# Reshaping a nanobody against a bacterial nucleotidyltransferase

The nanobody in this study covered a mixed surface on a bacterial nucleotidyltransferase. Aspartates on a strand and a neighbouring loop lay beside hydrophobic side chains from the surrounding helices, with lysines and a glutamate nearby. The structures and all effects on binding are a prediction model's best guesses, not measurements.

Target sequence: MKRDGVLRILAANREKLGRFSVKSIALFGSVARDEAVPGSDIDLLVEFSEPVGLFDFIRLKNHLEDLLQAPVDLVTPDALKDRIREKILREAIRAA

Starting nanobody: QVQLVESGGGLVRPGGSLRLSCAASGSISDFYYVGWYRQAPGKQRELVARIYRGGSTEYADSVKGRFTISRDNAKNAVYLQMNSLKPEDTAVYYCNAGLSRYIDQEYWGQGTQVTVSS

Here is the predicted structure of the unmutated complex.
């Protein structure tokens, strides 16, 4: 899985992501740095246009895994551990 | 809401075996990790075993070779097989799960009692 490929797929699916109440989605972690190995999770940072429940959050995660054909670690900015939040926000690359 | 439910605890003699099960109200495969902690009276809760979504596992040194954690996605459960049980294994065992390695949020079951006595 390559950074630019992931970004293209997410951008191409912007309208469908909106149906999940996604306001924005960004790539971070090893894929964003082009350092991923086979089997690496795709790390995604999502903001929602309105609050979503846990069930809908998991439904989105599963959709993204089907779309990207890879494991996804999906998080919101507010849920990030304090000590890593600034680093993740700095490295994140908005895809959609 | 995520609910984790443990089962399989009980009273067993030293040297015996038990298998604990953890089921989730959703799919167990949705979690980045699922594991087991235990807490004996007067002691702090300690990690026993954990299985990650990719299949890797980790164990406390005190249970290596005796306990095996496994995941069965078809049965939607994580198991802890406990063999060669010792009185020191007596504790409440808790299932624990997390959705991400980047999030502090974890989910806990209510616990199941394991008692090993002669």
């Amino acid at each position: 899985m390559k950074r630019d490929g992931v970004l293209r797929i997410l951008a191409a699916n912007r309208e469908k992501l909106g149906r999940f109440s996604v306001k924005s989605i960004a790539l971070f972690g090893s894929v964003a740095r082009d350092e991923a190995v086979p089997g690496s999770d795709i790390d995604l940072l999502v903001e929602f246009s309105e609050p979503v429940g846990l069930f809908d959050f998991i439904r989105l995660k599963n959709h993204l895994e089907d779309l990207l054909q890879a494991p996804v670690d999906l998080v919101t900015p507010d849920a990030l551990k304090d000590r890593i939040r600034e680093k993740i926000l700095r490295e994140a690359i908005r895809a959609a | 809401q995520v609910q984790l439910v443990e089962s399989g605890g009980g009273l067993v003699r030293p040297g015996g075996s038990l298998r604990l099960s953890c089921a989730a109200s959703g799919s167990i495969s949705d979690f980045y990790y699922v594991g087991w902690y235990r807490q004996a009276p007067g002691k702090q809760r300690e990690l026993v075993a954990r299985i990650y979504r990719g299949g890797s596992t980790e164990y406390a040194d005190s249970v290596k070779g005796r306990f095996t954690i496994s995941r069965d996605n078809a049965k939607n459960a994580v198991y802890l097989q406990m063999n060669s049980l010792k009185p020191e294994d007596t504790a409440v065992y808790y299932c624990n799960a997390g959705l991400s390695r980047y999030i502090d949020q974890e989910y806990w079951g209510q616990g199941t009692q394991v008692t090993v006595s002669s």

Numbering runs sequentially along each chain, without an antibody scheme. Nanobody positions 30 and 32 lie in CDR1, 53 and 54 in CDR2, and 99 to 104 in CDR3. Every swap was made in the nanobody, and each trial was built on and compared with the baseline, the best design up to that point.

## Trial 1: Y32H and I103M

Y32 only grazed target D41, while I103 rested against target V75 and A79. The variant's affinity was estimated to be higher than the starting design's, and it became the baseline.

H32 hydrogen-bonded to target D41, K61, D73 and the V72 backbone, and M103 added target F57 to its contacts. Nanobody R53 gave up its links to target D41 and V72 and engaged K61, N62 and E65 more closely. Histidine's compact polar ring plausibly suited the aspartates, and flexible methionine the hydrophobic patch, though either could have driven the gain.

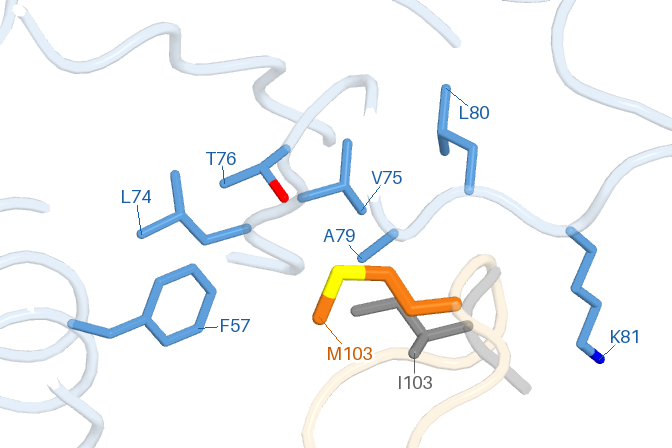
I103M near target F57, V75 and A79, with the old side chain gray, the new one orange and the target's residues blue. Each close-up shows one of several predicted models, with close polar atoms joined by dashes; the text goes by what most predictions agree on, which may be fewer bonds.

## Trial 2: R53K and S100D

R53 formed a salt bridge with target E65 and a hydrogen bond with N62, close to the like charge of K61. S100 hydrogen-bonded to target D73. The predicted grip loosened sharply, and the swaps were dropped.

The variant could not be placed reliably on the target. An aspartate facing target D73 would probably be repelled.

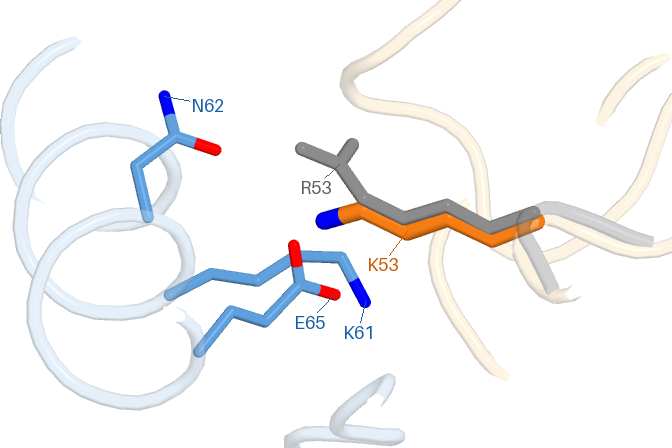
R53K overlaid on the earlier design's pose, near target K61, N62 and E65.

## Trial 3: R53K and D104M

R53, salt-bridged to target E65, again became lysine. D104 lay against target K81 and shared a backbone hydrogen bond with A79. Introduced together, the swaps were a predicted improvement and entered the baseline.

K53 preserved the links to target N62 and E65, while M104 kept the backbone bond and added packing against A79, a possible source of the gain. Since lysine was tolerated here, S100D was the likelier cause of the previous loss.

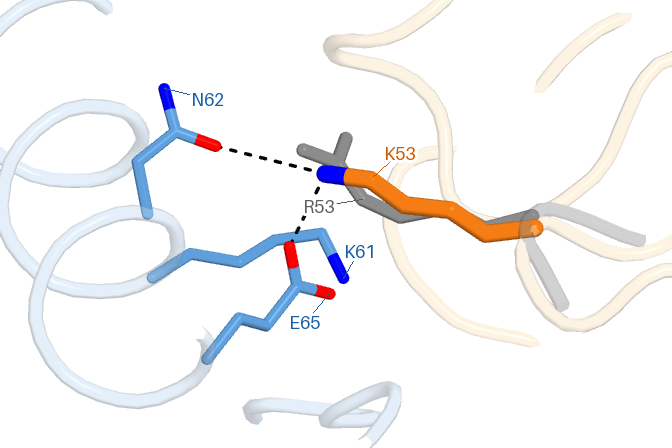
R53K beside target K61, N62 and E65.

## Trial 4: D30Q and Y102H

D30 leaned on target I58. Y102 nestled among target F28, D43, D73, V75, I84 and I88, hydrogen-bonding to D43 and, through its backbone, to K81. Affinity was estimated to be close to that of the baseline, which stayed in place.

H102 retained those bonds and most of the packing, losing target D73 and V75. Q30 only brushed target L54 and I58, and nanobody L99 slipped off I58. A smaller polar ring apparently could do much of tyrosine's job.

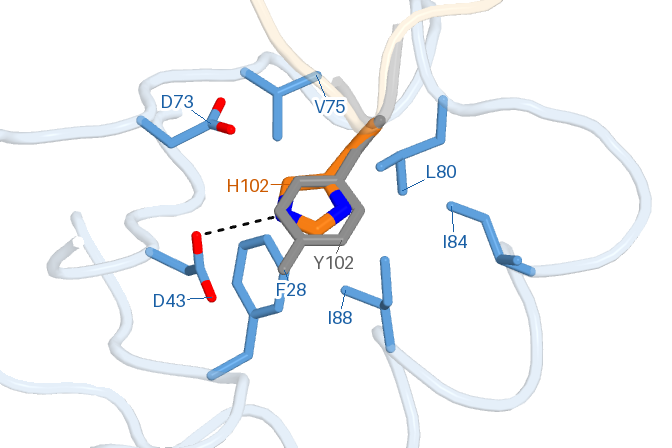
Y102H among target F28, D43, V75, I84 and I88.

## Trial 5: K53V, L99Y and M104V

K53 bonded to target N62 and E65 near K61, L99 lay across target L54, F57 and I58, and M104 touched target A79 and K81. The modelled grip tightened, and all three swaps were carried forward.

V53 made only glancing contact, shedding both the salt bridge and the like-charge encounter. Y99 covered target L54 and I58 without F57, and V104 kept the backbone bond to A79 and the contact with K81. Nanobody H32 lost its bond to target K61. Charge relief or a broad ring on the helix may have helped, but the contacts alone did not explain the gain.

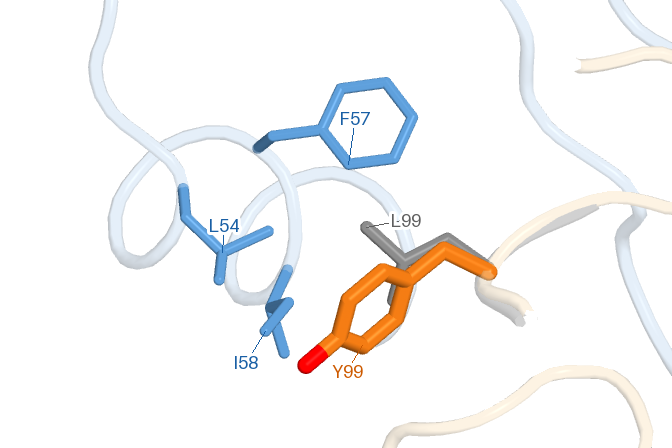
L99Y beside target L54, F57 and I58.

## Trial 6: S100N and V104I

S100 hydrogen-bonded to target D73, and V104 sat against target K81. These swaps were a large predicted setback and were discarded.

No dependable complex emerged. Position 104 had already accepted the longer methionine, so suspicion fell on asparagine, perhaps too large for serine's place.

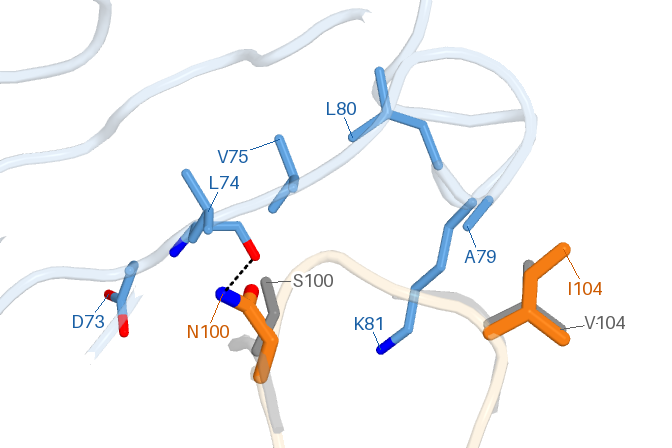
S100N and V104I near target D73, A79 and K81.

## Trial 7: H32R and Y102Q

H32 bonded to target D41, D73 and the V72 backbone, while Y102 occupied the site between target F28 and I88. Affinity was estimated to be far below the baseline's.

The binding arrangement became uncertain. Arginine's charge should suit aspartates, but its length may not have fitted, and glutamine lacked the ring that tyrosine and histidine shared at 102.

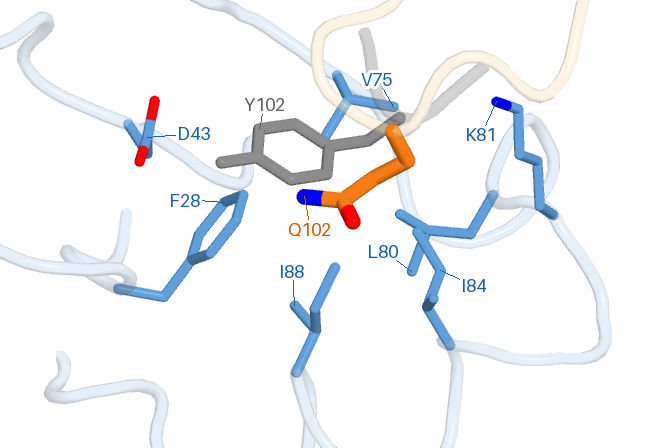
Y102Q overlaid on the earlier design's pose, among target F28, D43, I84 and I88.

## Trial 8: H32F, S100R and Y102E

All three original side chains hydrogen-bonded to target aspartates: H32 to D41 and D73, S100 to D73, and Y102 to D43. The computed grip loosened greatly.

No placement was trustworthy. Phenylalanine cannot make histidine's hydrogen bonds, arginine is much larger than serine, and glutamate would bring negative charge toward target D43. Any of these might have sufficed.

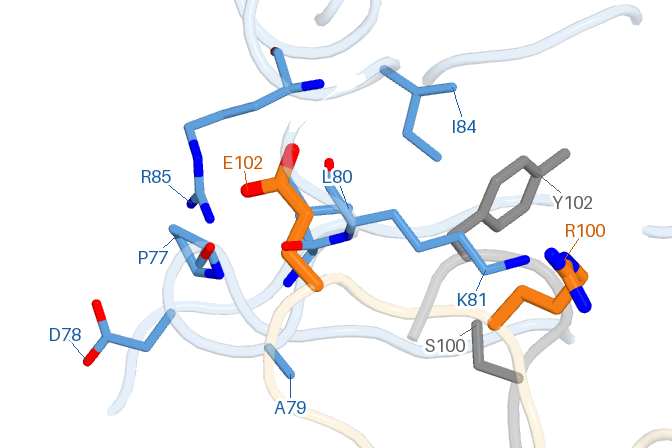
Y102E and S100R overlaid on the earlier design's pose, with target A79, K81, I84 and R85.

## Trial 9: G54L and V104M

Nanobody G54 skimmed target P71, and V104 touched target K81. In this binder, the pair was predicted to be a major setback.

The new leucine met target S40 and P71, and M104 regained packing against A79, so the added contacts did not account for the loss. Methionine had served in an earlier baseline, which hinted that CDR2 needed glycine's small size or backbone freedom.

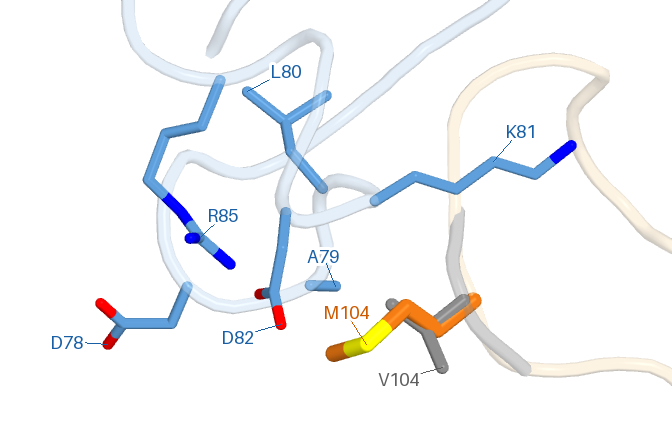
V104M near target A79, L80 and K81.

## Trial 10: D30Y, V53I and G54I

D30 rested on target I58, V53 lightly met target K61, E65 and P71, and G54 also grazed P71. Estimated affinity fell well below that of the baseline.

The model found no convincing way to dock this variant. Every swap added bulk, and glycine was again lost, but the cause could not be singled out.

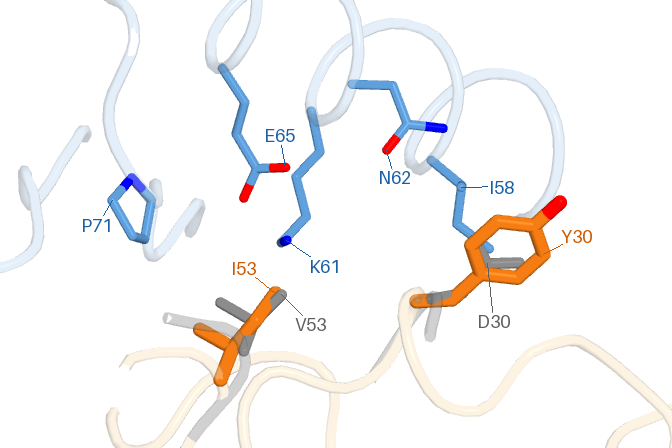
D30Y and V53I near target I58, K61, E65 and P71.

## Trial 11: M103T and V104G

M103 lay against target F57 and V75, while V104 touched target K81 and bonded to the A79 backbone. The predicted grip weakened markedly.

T103 left the hydrophobic patch and hydrogen-bonded to the target A79 backbone, while G104 hardly made contact. Nanobody R101 lost its backbone bond to target K81, and Y102 lost V75. Trimming these side chains probably unsettled the neighbouring stretch of CDR3.

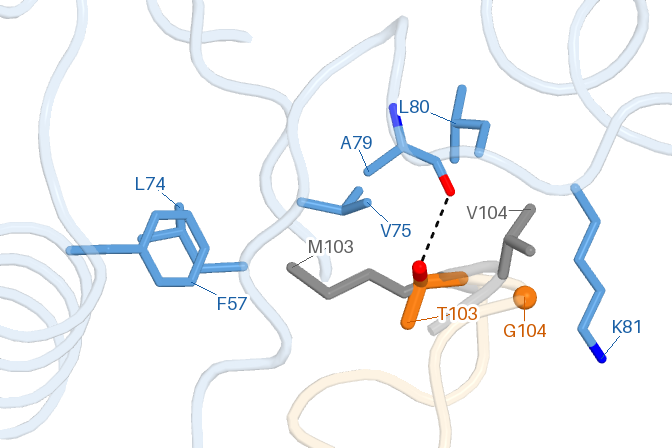
M103T and V104G near target F57, V75, A79 and K81.

## Trial 12: H32Y and Y99I

H32 linked target D41, D73 and V72, and Y99 covered target L54 and I58. Together, the swaps were computed to be a severe setback.

Y32 still bonded to target D41 but no longer to D73 or the V72 backbone. I99 touched target L54 and F57, leaving I58. Both the thinner polar network and the smaller hydrophobic side chain may have contributed.

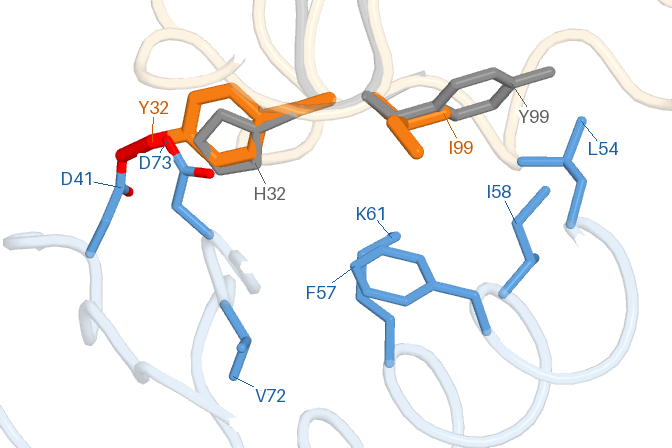
H32Y and Y99I with target D41, L54, F57, I58 and D73.

## Trial 13: Y99L, M103T and V104G

Y99 contacted target L54 and I58, M103 target F57 and V75, and V104 target A79 and K81. The variant's affinity was estimated to be much lower than the baseline's.

L99 shifted to target F57 and I58, T103 touched V75 and A79, and G104 was nearly disengaged. Nanobody R101 and Y102 lost the same contacts as in trial 11, again implicating the shortened side chains at 103 and 104.

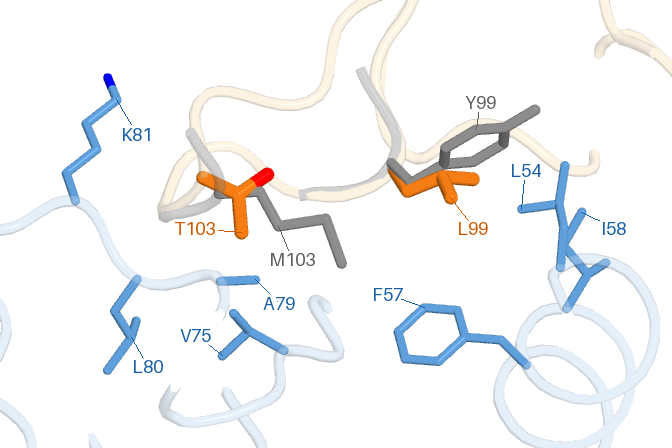
Y99L and M103T near target L54, F57, I58, V75 and A79.

## Trial 14: D30W and S100Y

D30 touched target I58, and S100 hydrogen-bonded to target D73. The modelled grip slackened drastically.

The complex could not be predicted with confidence. Either large ring might have crowded the interface, though the result matched every earlier replacement of S100.

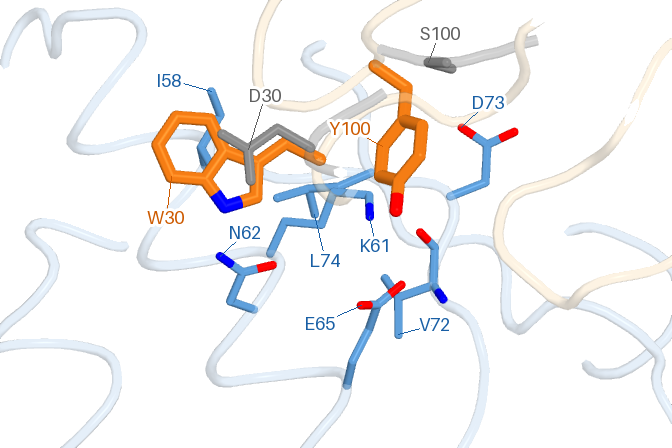
D30W and S100Y overlaid on the earlier design's pose, near target I58, N62 and D73.

## Trial 15: D30Y, S100N and V104I

D30, S100 and V104 contacted target I58, D73 and K81, respectively. Introduced into the baseline, the three swaps were a large predicted setback.

As in trial 6, no reliable structure resulted. Adding D30Y did not rescue the other two swaps, and its own effect stayed hidden.

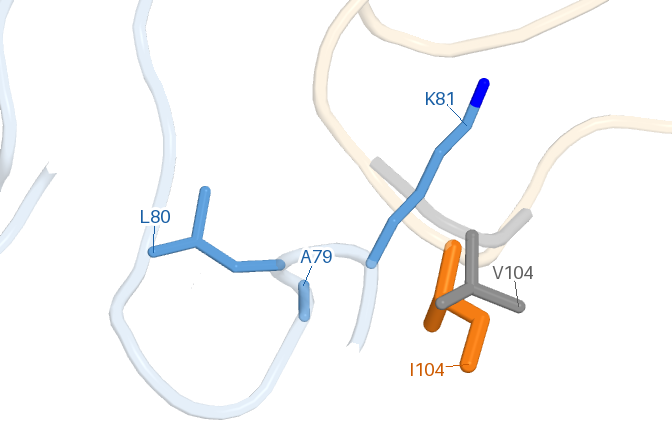
V104I beside target A79, L80 and K81.

## Trial 16: H32Y, V53R and Y99L

H32 bonded to the target's D41, D73 and V72, V53 lay loosely near target K61 and E65, and Y99 covered target L54 and I58. Affinity was estimated to be far lower than that of the baseline.

These swaps restored starting residues. R53 recovered its bonds to target N62 and E65, along with its closeness to K61, and L99 spanned target L54, F57 and I58. Y32 hydrogen-bonded only to D41. The recovered contacts apparently could not make up for what was lost.

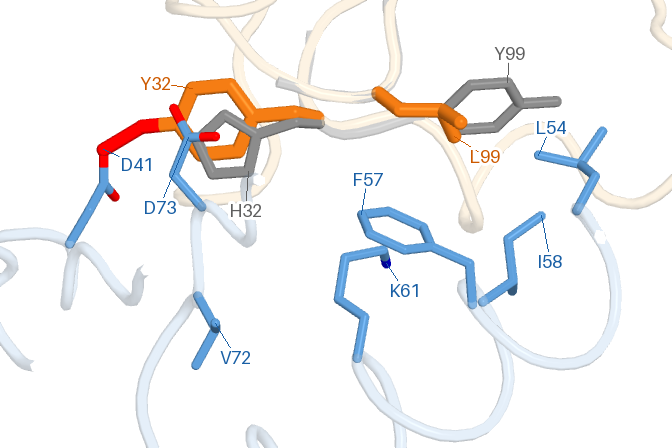
H32Y and Y99L with target D41, L54, F57, I58 and D73.

## Trial 17: H32Y and V53R

H32, bonded to target D41, D73 and V72, and V53, in light contact with target K61 and E65, were exchanged while Y99 stayed. The predicted grip loosened, though less than in trial 16.

Y32 again hydrogen-bonded only to target D41, and R53 paired with E65 near K61. The two trials differed only at 99, so tyrosine appeared better than leucine there, perhaps because its ring offered the helix a broader face.

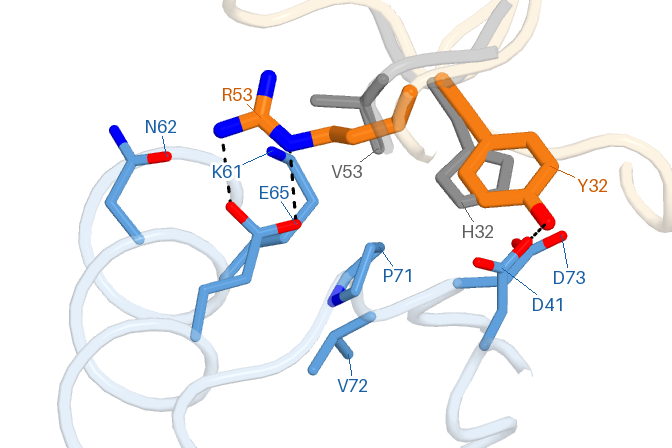
H32Y and V53R near target D41, K61, E65 and D73.

## Trial 18: G54L, Y99R and S100Y

G54 grazed target P71, Y99 lay on target L54 and I58, and S100 bonded to target D73. This combination was predicted to be a heavy setback.

Its position on the target was left unresolved. Besides enlarging two small residues, it placed a charge at a hydrophobic patch, and each change was a plausible liability.

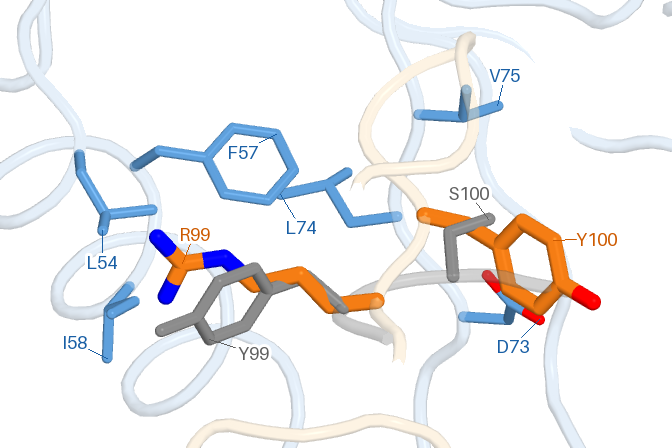
Y99R and S100Y overlaid on the earlier design's pose, near target L54, I58 and D73.

## Trial 19: H32Y, Y99N and V104D

H32 engaged the target's aspartates D41 and D73, Y99 its L54 and I58, and V104 its A79 and K81. Estimated affinity dropped far below the baseline's.

No credible complex formed in the model. Aspartate at 104 had been compatible with docking in the starting design, so poor hydrophobic cover by N99, compounded by losing H32, seemed the likelier explanation.

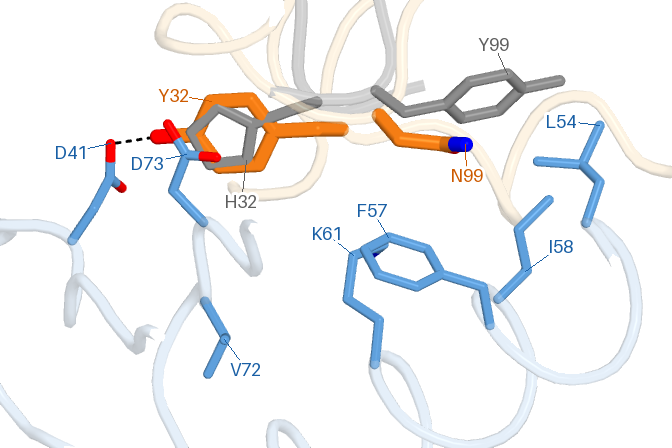
H32Y and Y99N with target D41, L54, I58 and D73.

## The final design

The best design came from trial 5 and differed from the start by Y32H, R53V, L99Y, I103M and D104V. Its interface was modelled with confidence, and its predicted binding was far better than the starting nanobody's.

Final nanobody: QVQLVESGGGLVRPGGSLRLSCAASGSISDFHYVGWYRQAPGKQRELVARIYVGGSTEYADSVKGRFTISRDNAKNAVYLQMNSLKPEDTAVYYCNAGYSRYMVQEYWGQGTQVTVSS

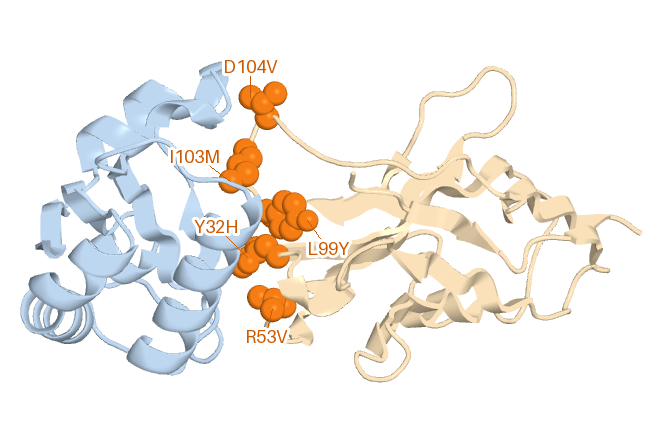
The final complex, with the target pale blue, the nanobody pale orange and the side chains that differ from the start as orange spheres.

## What this target wants from a binder

The predictions favored precise polar partners for target D41, D43 and D73. Histidine at nanobody position 32 and serine at 100 supplied hydrogen bonds, while R101, which was never varied, formed salt bridges with these aspartates. Position 102 suited a ring able to bond to target D43 while lying among F28, I84 and I88: tyrosine, or apparently histidine.

Around this centre, the predictions favored hydrophobic cover: tyrosine at 99 over target L54 and I58, methionine at 103 against F57 and V75, and a side chain such as valine at 104 beside K81, with its backbone bonded to A79. Position 53 did not need its salt bridge to target E65.

The changes to avoid were replacing S100, H32 or G54, putting large rings at 30, removing the ring at 99 or 102, and shortening 103 and 104 together. Because these came in combinations, most warnings rest on recurring predicted losses rather than isolated effects.